An aspartate on one strand of a TIGR04255 family protein from Actinomycetes presented a negative charge beside a largely nonpolar loop. This protein was the target for a 68-residue minibinder. All structures and effects on binding described here came from computation, and none was measured in an experiment.

Target sequence: MTTDLHRFGDAGPAFASPSQRSLDYYLILSEPGRAPSSAKVDGILVEEFEFAEDSSTIALRGAGWTAGEWWDATSFSRRLRTEEELRRRLVTARRDRVEHVYRRFGTGELPAETTLRSYFGVGDSSVFSPPLRLGLAEAGDGFDETRVYRILFTNDLSRDGLAALLDGWRMTVAEDVSRPATRVVGSARLRVADDLFTWDLRRVGPGVAWAVDLTANLAVAGAGERVGPLLRVLTAAARDQGLIPVTIDRFS

Starting binder sequence: MSERERNRRMGELGEDLHDLLGELVQAGEITRDSAIRIILAFLQAARYDLPDEVRAFLEEQIREAMAE

Co-folded model of the target and the binder:
């Protein structure tokens, strides 16, 4: 593939500093809907994933705001991943839109992210376990290590959302993309120095879930510092199209 | 059985499970949310290295369900 990888748009690999991560924001609607106005917003949900050293997710923490007060939303965040009726009330939003909505509640300015993080409950202590190893990955010629990750999402992609990801990632579209049983709908690749990253946009069980499977081929074993930032950029792009990330697991 | 082979078989088991859940959701036998819960439970169980007997049992049950 002779794809010009620097032509990825906003969904392309993050070359910005990965040292600071913003929180993930959602608006909580009064009623399920697609295009809510701020007048129909009941609240705000703010979330942050906690990552292991290998960039897989180990926890999700959150804070919600409704009825004039902040509360520990960690349980709510877990539930919405498997409860469609809760999920239908959520709309992904950028911080600046959330600031606008928050002002309309008349409670002042939306707190800084450091303050918002203080509203997360006492989180679970970090629990380290071996990476989840559910497959076989062999380092290809010229690489010392290959890792495979899955970003699992809930929610659906609209036709426009699917097209936006395929275009933004400049994916090679699968020959059978129109068939409901087609698992992999698109593939992309990115070479950074001596490392090669490829990812697939795919279905996990027809009609169940969407996923992005990232294969990281590392020239030097253990030198995976670009993996986390790339996973986060891919996750953010999918979030922008209405998917809600559930986990990032390392399969090899 | 080697760790490498065990990991390969767990991965295949996971993919077979996903396919079965997809068929059940398409048939209206379970909800999509229930399928996602089962996927998450499998990943949690697999993280702690299922006993060989449990894995073999799951493999057999899924294979039998898929043959129907």
């Amino acid at each position: 593939m002779t794809t010009d990888l620097h032509r990825f748009g906003d969904a392309g690999p993050a070359f910005a500093s990965p040292s600071q991560r913003s929180l993930d924001y959602y608006l909580i609607l009064s009623e399920p809907g697609r295009a809510p106005s701020s007048a129909k917003v009941d609240g705000i949900l703010v979330e942050e994933f906690e990552f292991a050293e290998d960039s897989s997710t180990i926890a999700l923490r959150g804070a919600g705001w409704t009825a004039g007060e902040w509360w520990d939303a960690t349980s709510f965040s877990r539930r919405l991943r498997t409860e469609e009726e809760l999920r239908r009330r959520l709309v992904t939003a950028r911080r600046d839109r959330v600031e606008h909505v928050y002002r309309r509640f008349g409670t002042g300015e939306l707190p800084a992210e450091t303050t918002l993080r203080s509203y997360f409950g006492v989180g679970d202590s970090s629990v380290f376990s071996p990476p989840l190893r559910l497959g076989l990955a062999e380092a290809g010629d010229g690489f010392d290590e290959t890792r495979v990750y899955r970003i699992l999402f809930t929610n659906d992609l609209s036709r426009d959302g699917l097209a936006a990801l395929l275009d933004g990632w400049r994916m090679t579209v699968a020959e059978d993309v129109s068939r409901p049983a087609t698992r992999v709908v698109g593939s992309a690749r990115l070479r950074v120095a001596d490392d090669l990253f490829t990812w697939d946009l795919r279905r996990v069980g027809p009609g169940v879930a969407w996923a992005v499977d990232l294969t990281a081929n590392l020239a030097v074993a253990g030198a995976g510092e670009r993996v986390g930032p790339l996973l986060r950029v891919l996750t953010a792009a999918a979030r922008d199209q209405g998917l809600i990330p559930v986990t990032i697991d390392r399969f090899s | 059985m080697s760790e490498r082979e065990r990991n390969r078989r767990m991965g295949e088991l996971g993919e077979d499970l996903h396919d079965l859940l997809g068929e059940l959701v398409q048939a209206g036998e379970i909800t999509r949310d229930s399928a996602i819960r089962i996927i998450l439970a499998f990943l949690q169980a697999a993280r702690y290295d299922l006993p060989d007997e449990v894995r073999a049992f799951l493999e057999e049950q899924i294979r039998e369900a898929m043959a129907e």

The binder met the target with two helices. Its first helix ran from the target loop around Leu134 past Arg150, Arg183 and Arg202 to Val208. Its second stretched from the target's Thr82 to that aspartate, Asp249. Each variant was made from, and compared with, the template, meaning the best design up to that point.

The first variant, R47E, was predicted to be severely damaging. In the binder's second helix, Arg47 had rested against the target's Leu132 and formed a salt bridge with Asp249. With glutamate there, no reliable bound arrangement emerged, probably because repulsion had replaced an attraction between opposite charges. The starting design remained the template.

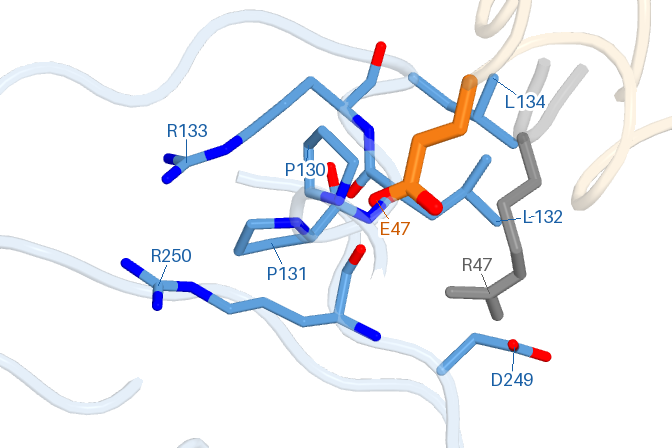
R47E is overlaid on the template's pose near the target's Leu132 and Asp249, with the old side chain gray, the new one orange and target residues blue. In every panel, a dashed line is a polar contact in that particular model; the description keeps to bonds found in a majority of the models.

H18F+Q26A, both in the first helix, came out ahead in the prediction. Phe18 lay against the target's Val204 as histidine had, while Ala26 gave up the glutamine's faint contact with target Pro206. A less polar ring may have suited the valine, but the two effects could not be separated. Both substitutions entered the template.

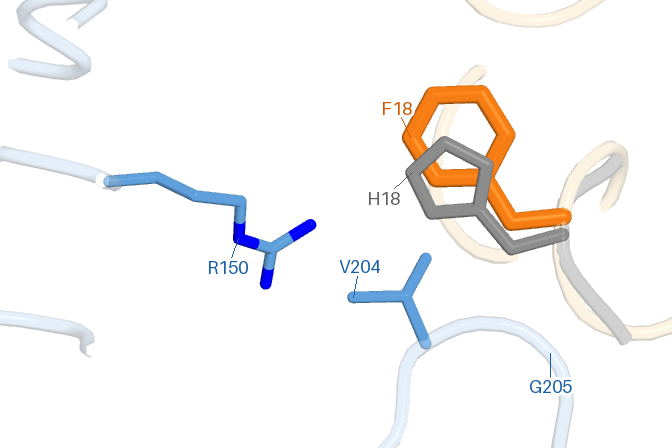
H18F is shown with the target's Arg150, Val204 and Gly205.

For I36F, the predicted effect was positive. The isoleucine, in the second helix, had only grazed the target. Phenylalanine settled against the target's Arg81, Leu152, Thr154, Val208, Ala209 and Val246, although the binder's Leu40 lost touch with Val246. The larger ring apparently filled a mostly nonpolar hollow that isoleucine had left open, and it was kept.

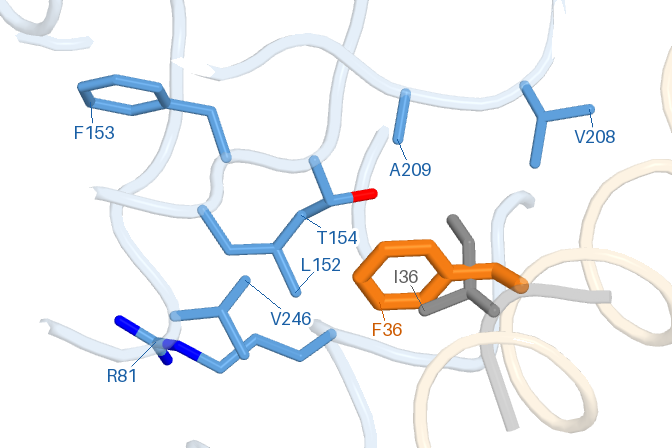
I36F is shown among the target's Arg81, Leu152, Thr154, Val208, Ala209 and Val246.

F36D+A46Y fell far behind in the prediction and was discarded. No dependable model of the complex was obtained. Aspartate removed the ring from the hollow and offered a charge that would be costly to bury. Farther along the second helix, Ala46 had sat against the target's Leu134 and made a backbone hydrogen bond with Arg133, where tyrosine may have been too bulky. Either substitution could have been responsible.

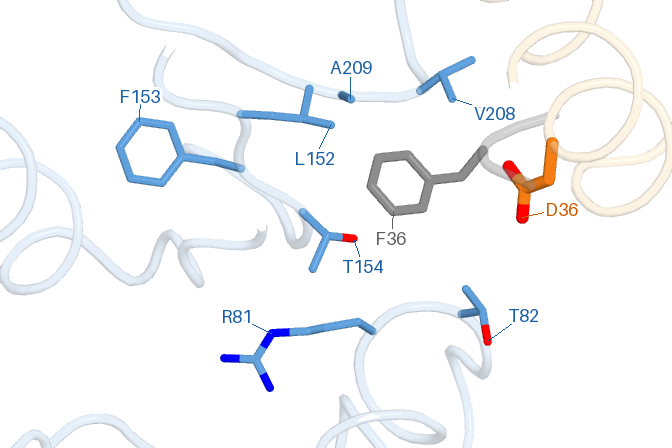
F36D is overlaid on the template's pose near the target's Leu152, Thr154 and Val208.

The second-helix pair R32E+F42Y had a negative predicted effect and was not retained. Arg32 had formed salt bridges with the target's Glu84 and Asp156 and leaned on Val208. Glutamate lost these interactions and put a like charge near Glu84. Tyr42 merely brushed the target's Leu134, as phenylalanine had, though the binder's Met10 lost its contact there. Charge reversal seemed the likelier cause.

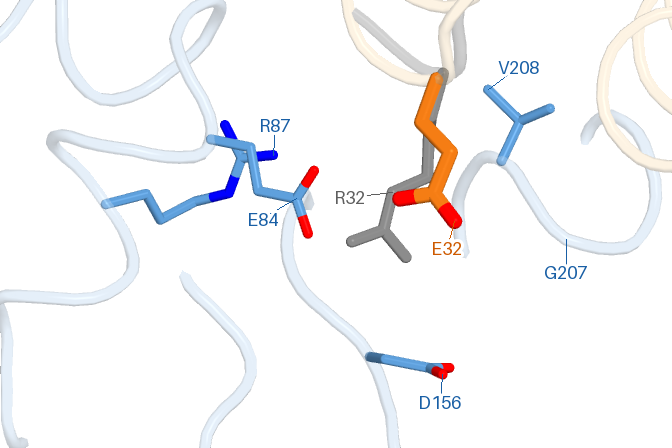
R32E is shown with the target's Glu84, Arg87, Asp156 and Val208.

A26Q+L50Q was predicted to be advantageous and became the template. The restored Gln26 only skimmed the target's Pro180, and position 50, in a loop after the second helix, made no lasting contact as either leucine or glutamine. Elsewhere, the binder's Phe36 gained contact with target Phe153, while its Asp33 drew away from target residues 82 to 84. These contacts offered no clear explanation for the gain.

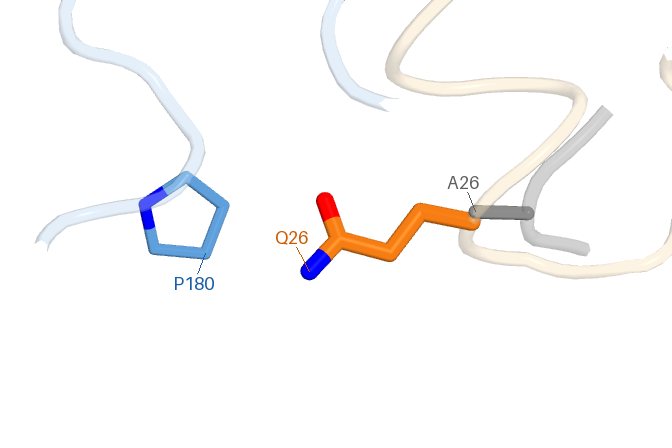
A26Q is shown beside the target's Pro180.

In the first helix, E15D+F18H was predicted to be tolerated, with no real change, and the template stood. Glu15 had formed salt bridges with the target's Arg150, Arg183 and Arg202, which the shorter aspartate did not sustain. His18 still lay against Val204. Exposed salt bridges often contribute little because water competes for the charges, which may explain the result. It also cautioned against crediting Phe18 with the earlier gain.

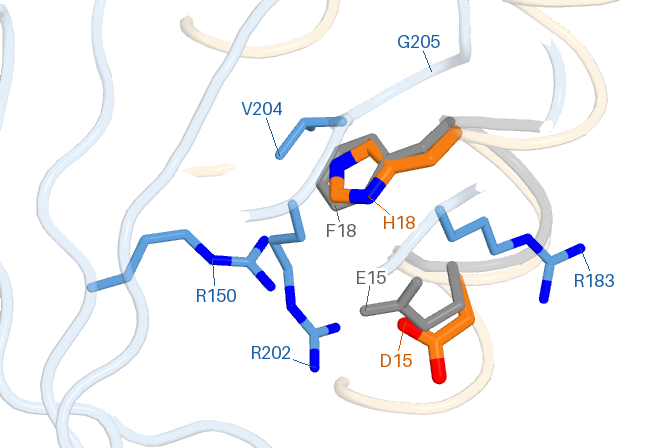
E15D and F18H are shown with the target's Arg150, Arg183, Arg202 and Val204.

With R47H+Y48R, at the end of the second helix, the prediction put the variant behind, and it was dropped. His47 kept hydrogen bonds to the target backbone at Val127 and Pro130 and packed along that loop, but lost the salt bridge to Asp249. Tyr48 had rested on target Pro130 and bonded to the backbone of Ser129, whereas Arg48 found no stable partner. Both losses may have mattered.

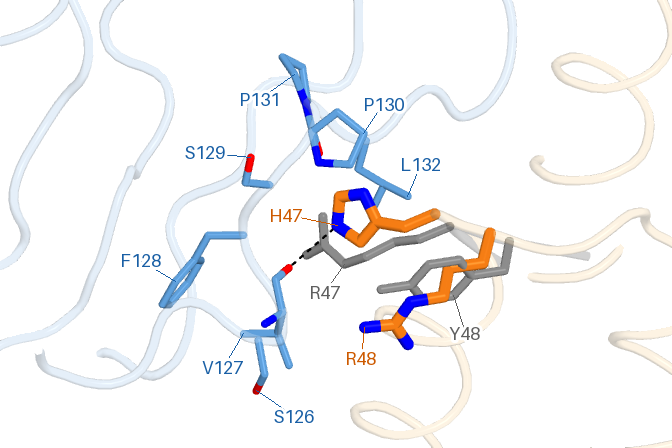
R47H and Y48R are shown along the target loop from Ser126 to Leu132.

M10F+G22S, in the first helix, was predicted to be damaging and was set aside. Phe10 took over the methionine's contact with target Leu134. Where glycine had scarcely reached the target, Ser22 pressed against Gly205 and Pro206 and hydrogen-bonded to the latter's backbone. However, the binder's Glu15 lost its salt bridge to Arg150, and its Arg32 lost a hydrogen bond to Gly207. The added bulk may have shifted the binder, although the cause remained uncertain.

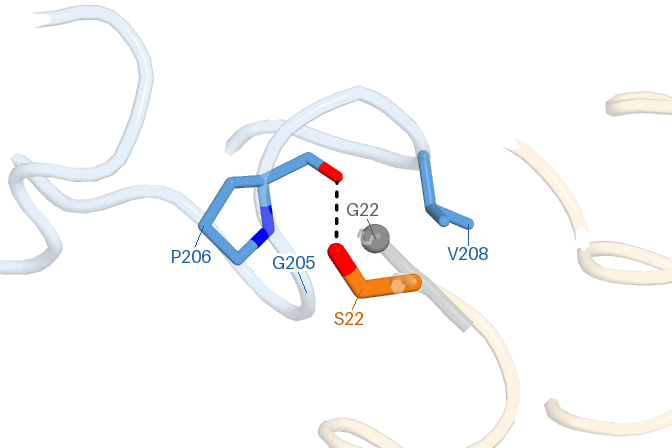
G22S is shown against the target's Gly205, Pro206 and Val208.

The predicted effect of E15S+L43W, one substitution in each helix, was negative, so neither was adopted. Ser15 exchanged the glutamate's salt bridges for a hydrogen bond to target Arg183. Leu43 had packed against target Leu132, and tryptophan extended this to Arg150, Thr247 and Phe251, with hydrogen bonds to Thr247 and Asp249. Since those salt bridges had been lost earlier without evident cost, the large ring may have fitted poorly despite its contacts, but it was not tested alone.

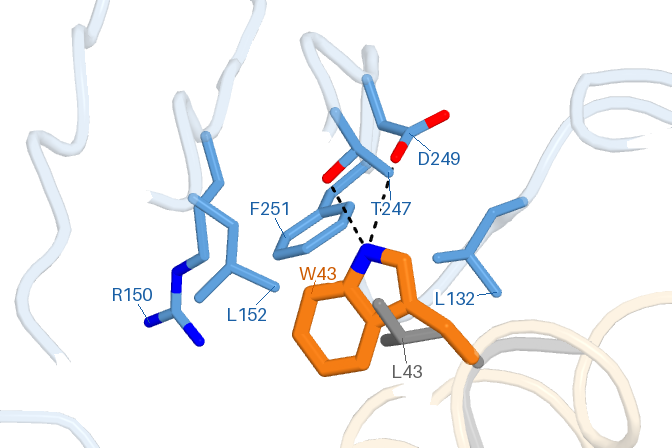
L43W is shown with the target's Leu132, Arg150, Thr247, Asp249 and Phe251.

Y48E came out level in the prediction and was not carried forward. Glutamate lost the tyrosine's hydrogen bond to the target's Ser129 but still lay on Pro130. An aromatic ring therefore seemed unnecessary at this end of the second helix.

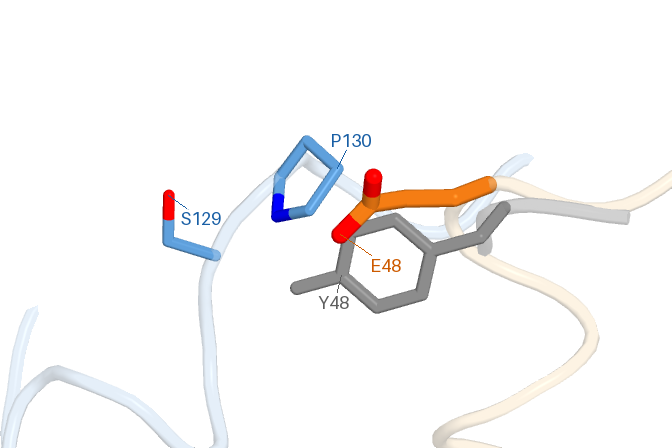
Y48E is shown beside the target's Ser129 and Pro130.

For R4K, near the start of the first helix, the predicted effect was neutral, and arginine stayed. Lysine preserved the packing against target Leu136 but not the salt bridge with Glu138, suggesting that this peripheral ion pair added little.

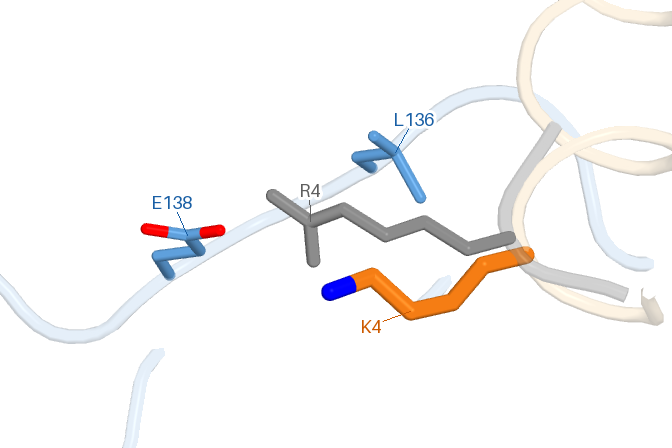
R4K is shown with the target's Leu136 and Glu138.

One helical turn along, R8K was predicted to be tolerated without benefit, leaving the template unchanged. Both side chains rested on the target's Leu136, presumably through the hydrocarbon stem that arginine and lysine share.

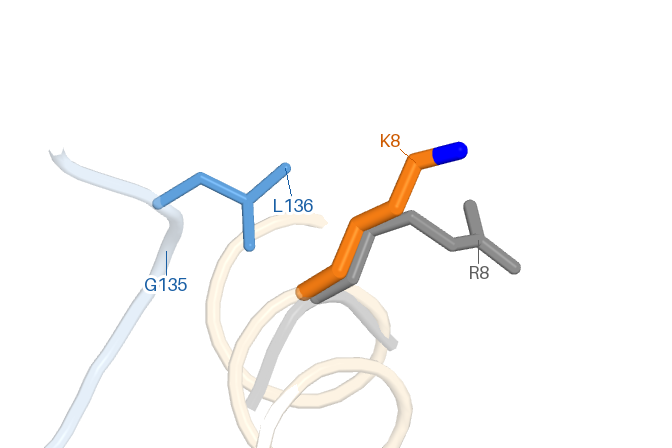
R8K is shown next to the target's Gly135 and Leu136.

L43A+R47H came out behind in the prediction and was abandoned. Ala43 hardly reached the target's Leu132, against which leucine had packed. His47 still touched target Pro130 and Leu132, but lacked the arginine's backbone hydrogen bonds and its salt bridge to Asp249. Every replacement of Arg47 had now accompanied a poorer prediction, although here the smaller residue at position 43 may have shared the blame.

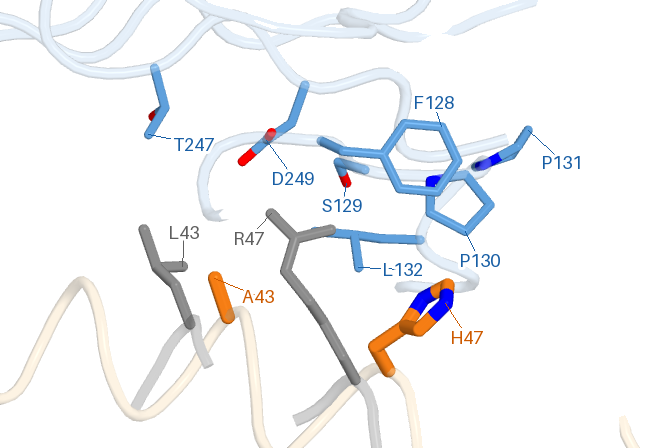
L43A and R47H are shown with the target's Pro130, Leu132, Thr247 and Asp249.

L43R had a positive predicted effect and was incorporated. Arginine maintained the leucine's contact with target Leu132, added packing against Thr247, and joined the binder's Arg47 in pairing with Asp249. The binder's Asp33 also regained its contacts with target residues 82 to 84. A slender, flexible stem ending in a positive charge apparently suited this spot, where a nonpolar surface adjoined an acid.

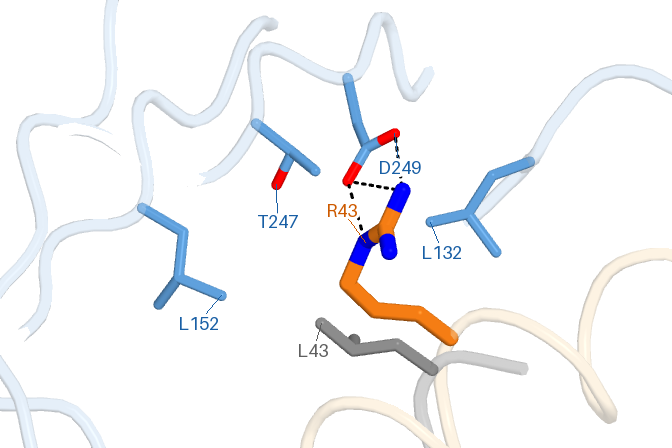
L43R is shown with the target's Leu132, Leu152, Thr247 and Asp249.

That variant was the best overall. It differed from the start by H18F+I36F+L43R+L50Q and came out far ahead of it in the prediction, with a confidently modelled interface.

Final binder sequence: MSERERNRRMGELGEDLFDLLGELVQAGEITRDSAFRIILAFRQAARYDQPDEVRAFLEEQIREAMAE

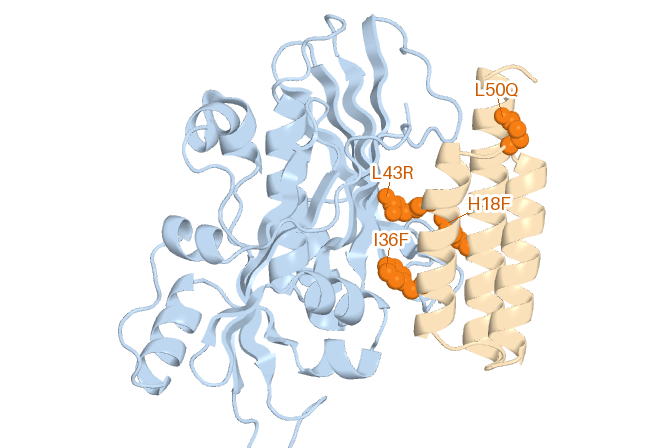
The final complex is shown with the target pale blue, the binder pale orange, and side chains that differ from the start as orange spheres.

The predictions favored a binder anchored by its second helix. The clearest preferences, each supported by a single substitution, were for phenylalanine at position 36, in the hollow lined by the target's Leu152, Val208 and Val246, and for arginines at 43 and 47, lying across target Leu132 to reach Asp249. Arginine at 32, near the target's Asp156, also appeared useful. Binder positions 4, 8 and 48 each accepted an alternative that preserved packing, and the replacements at 15 and 18 were tolerated together.

The predictions argued most directly against an acid at position 47. Paired substitutions gave less certain warnings against acids at 32 and 36, histidine at 47, alanine or tryptophan at 43, and added bulk at 10, 22 or 46. Extra contacts alone did not ensure a better prediction, and the best-explained gains came from side chains that matched the local shape and charge of the target.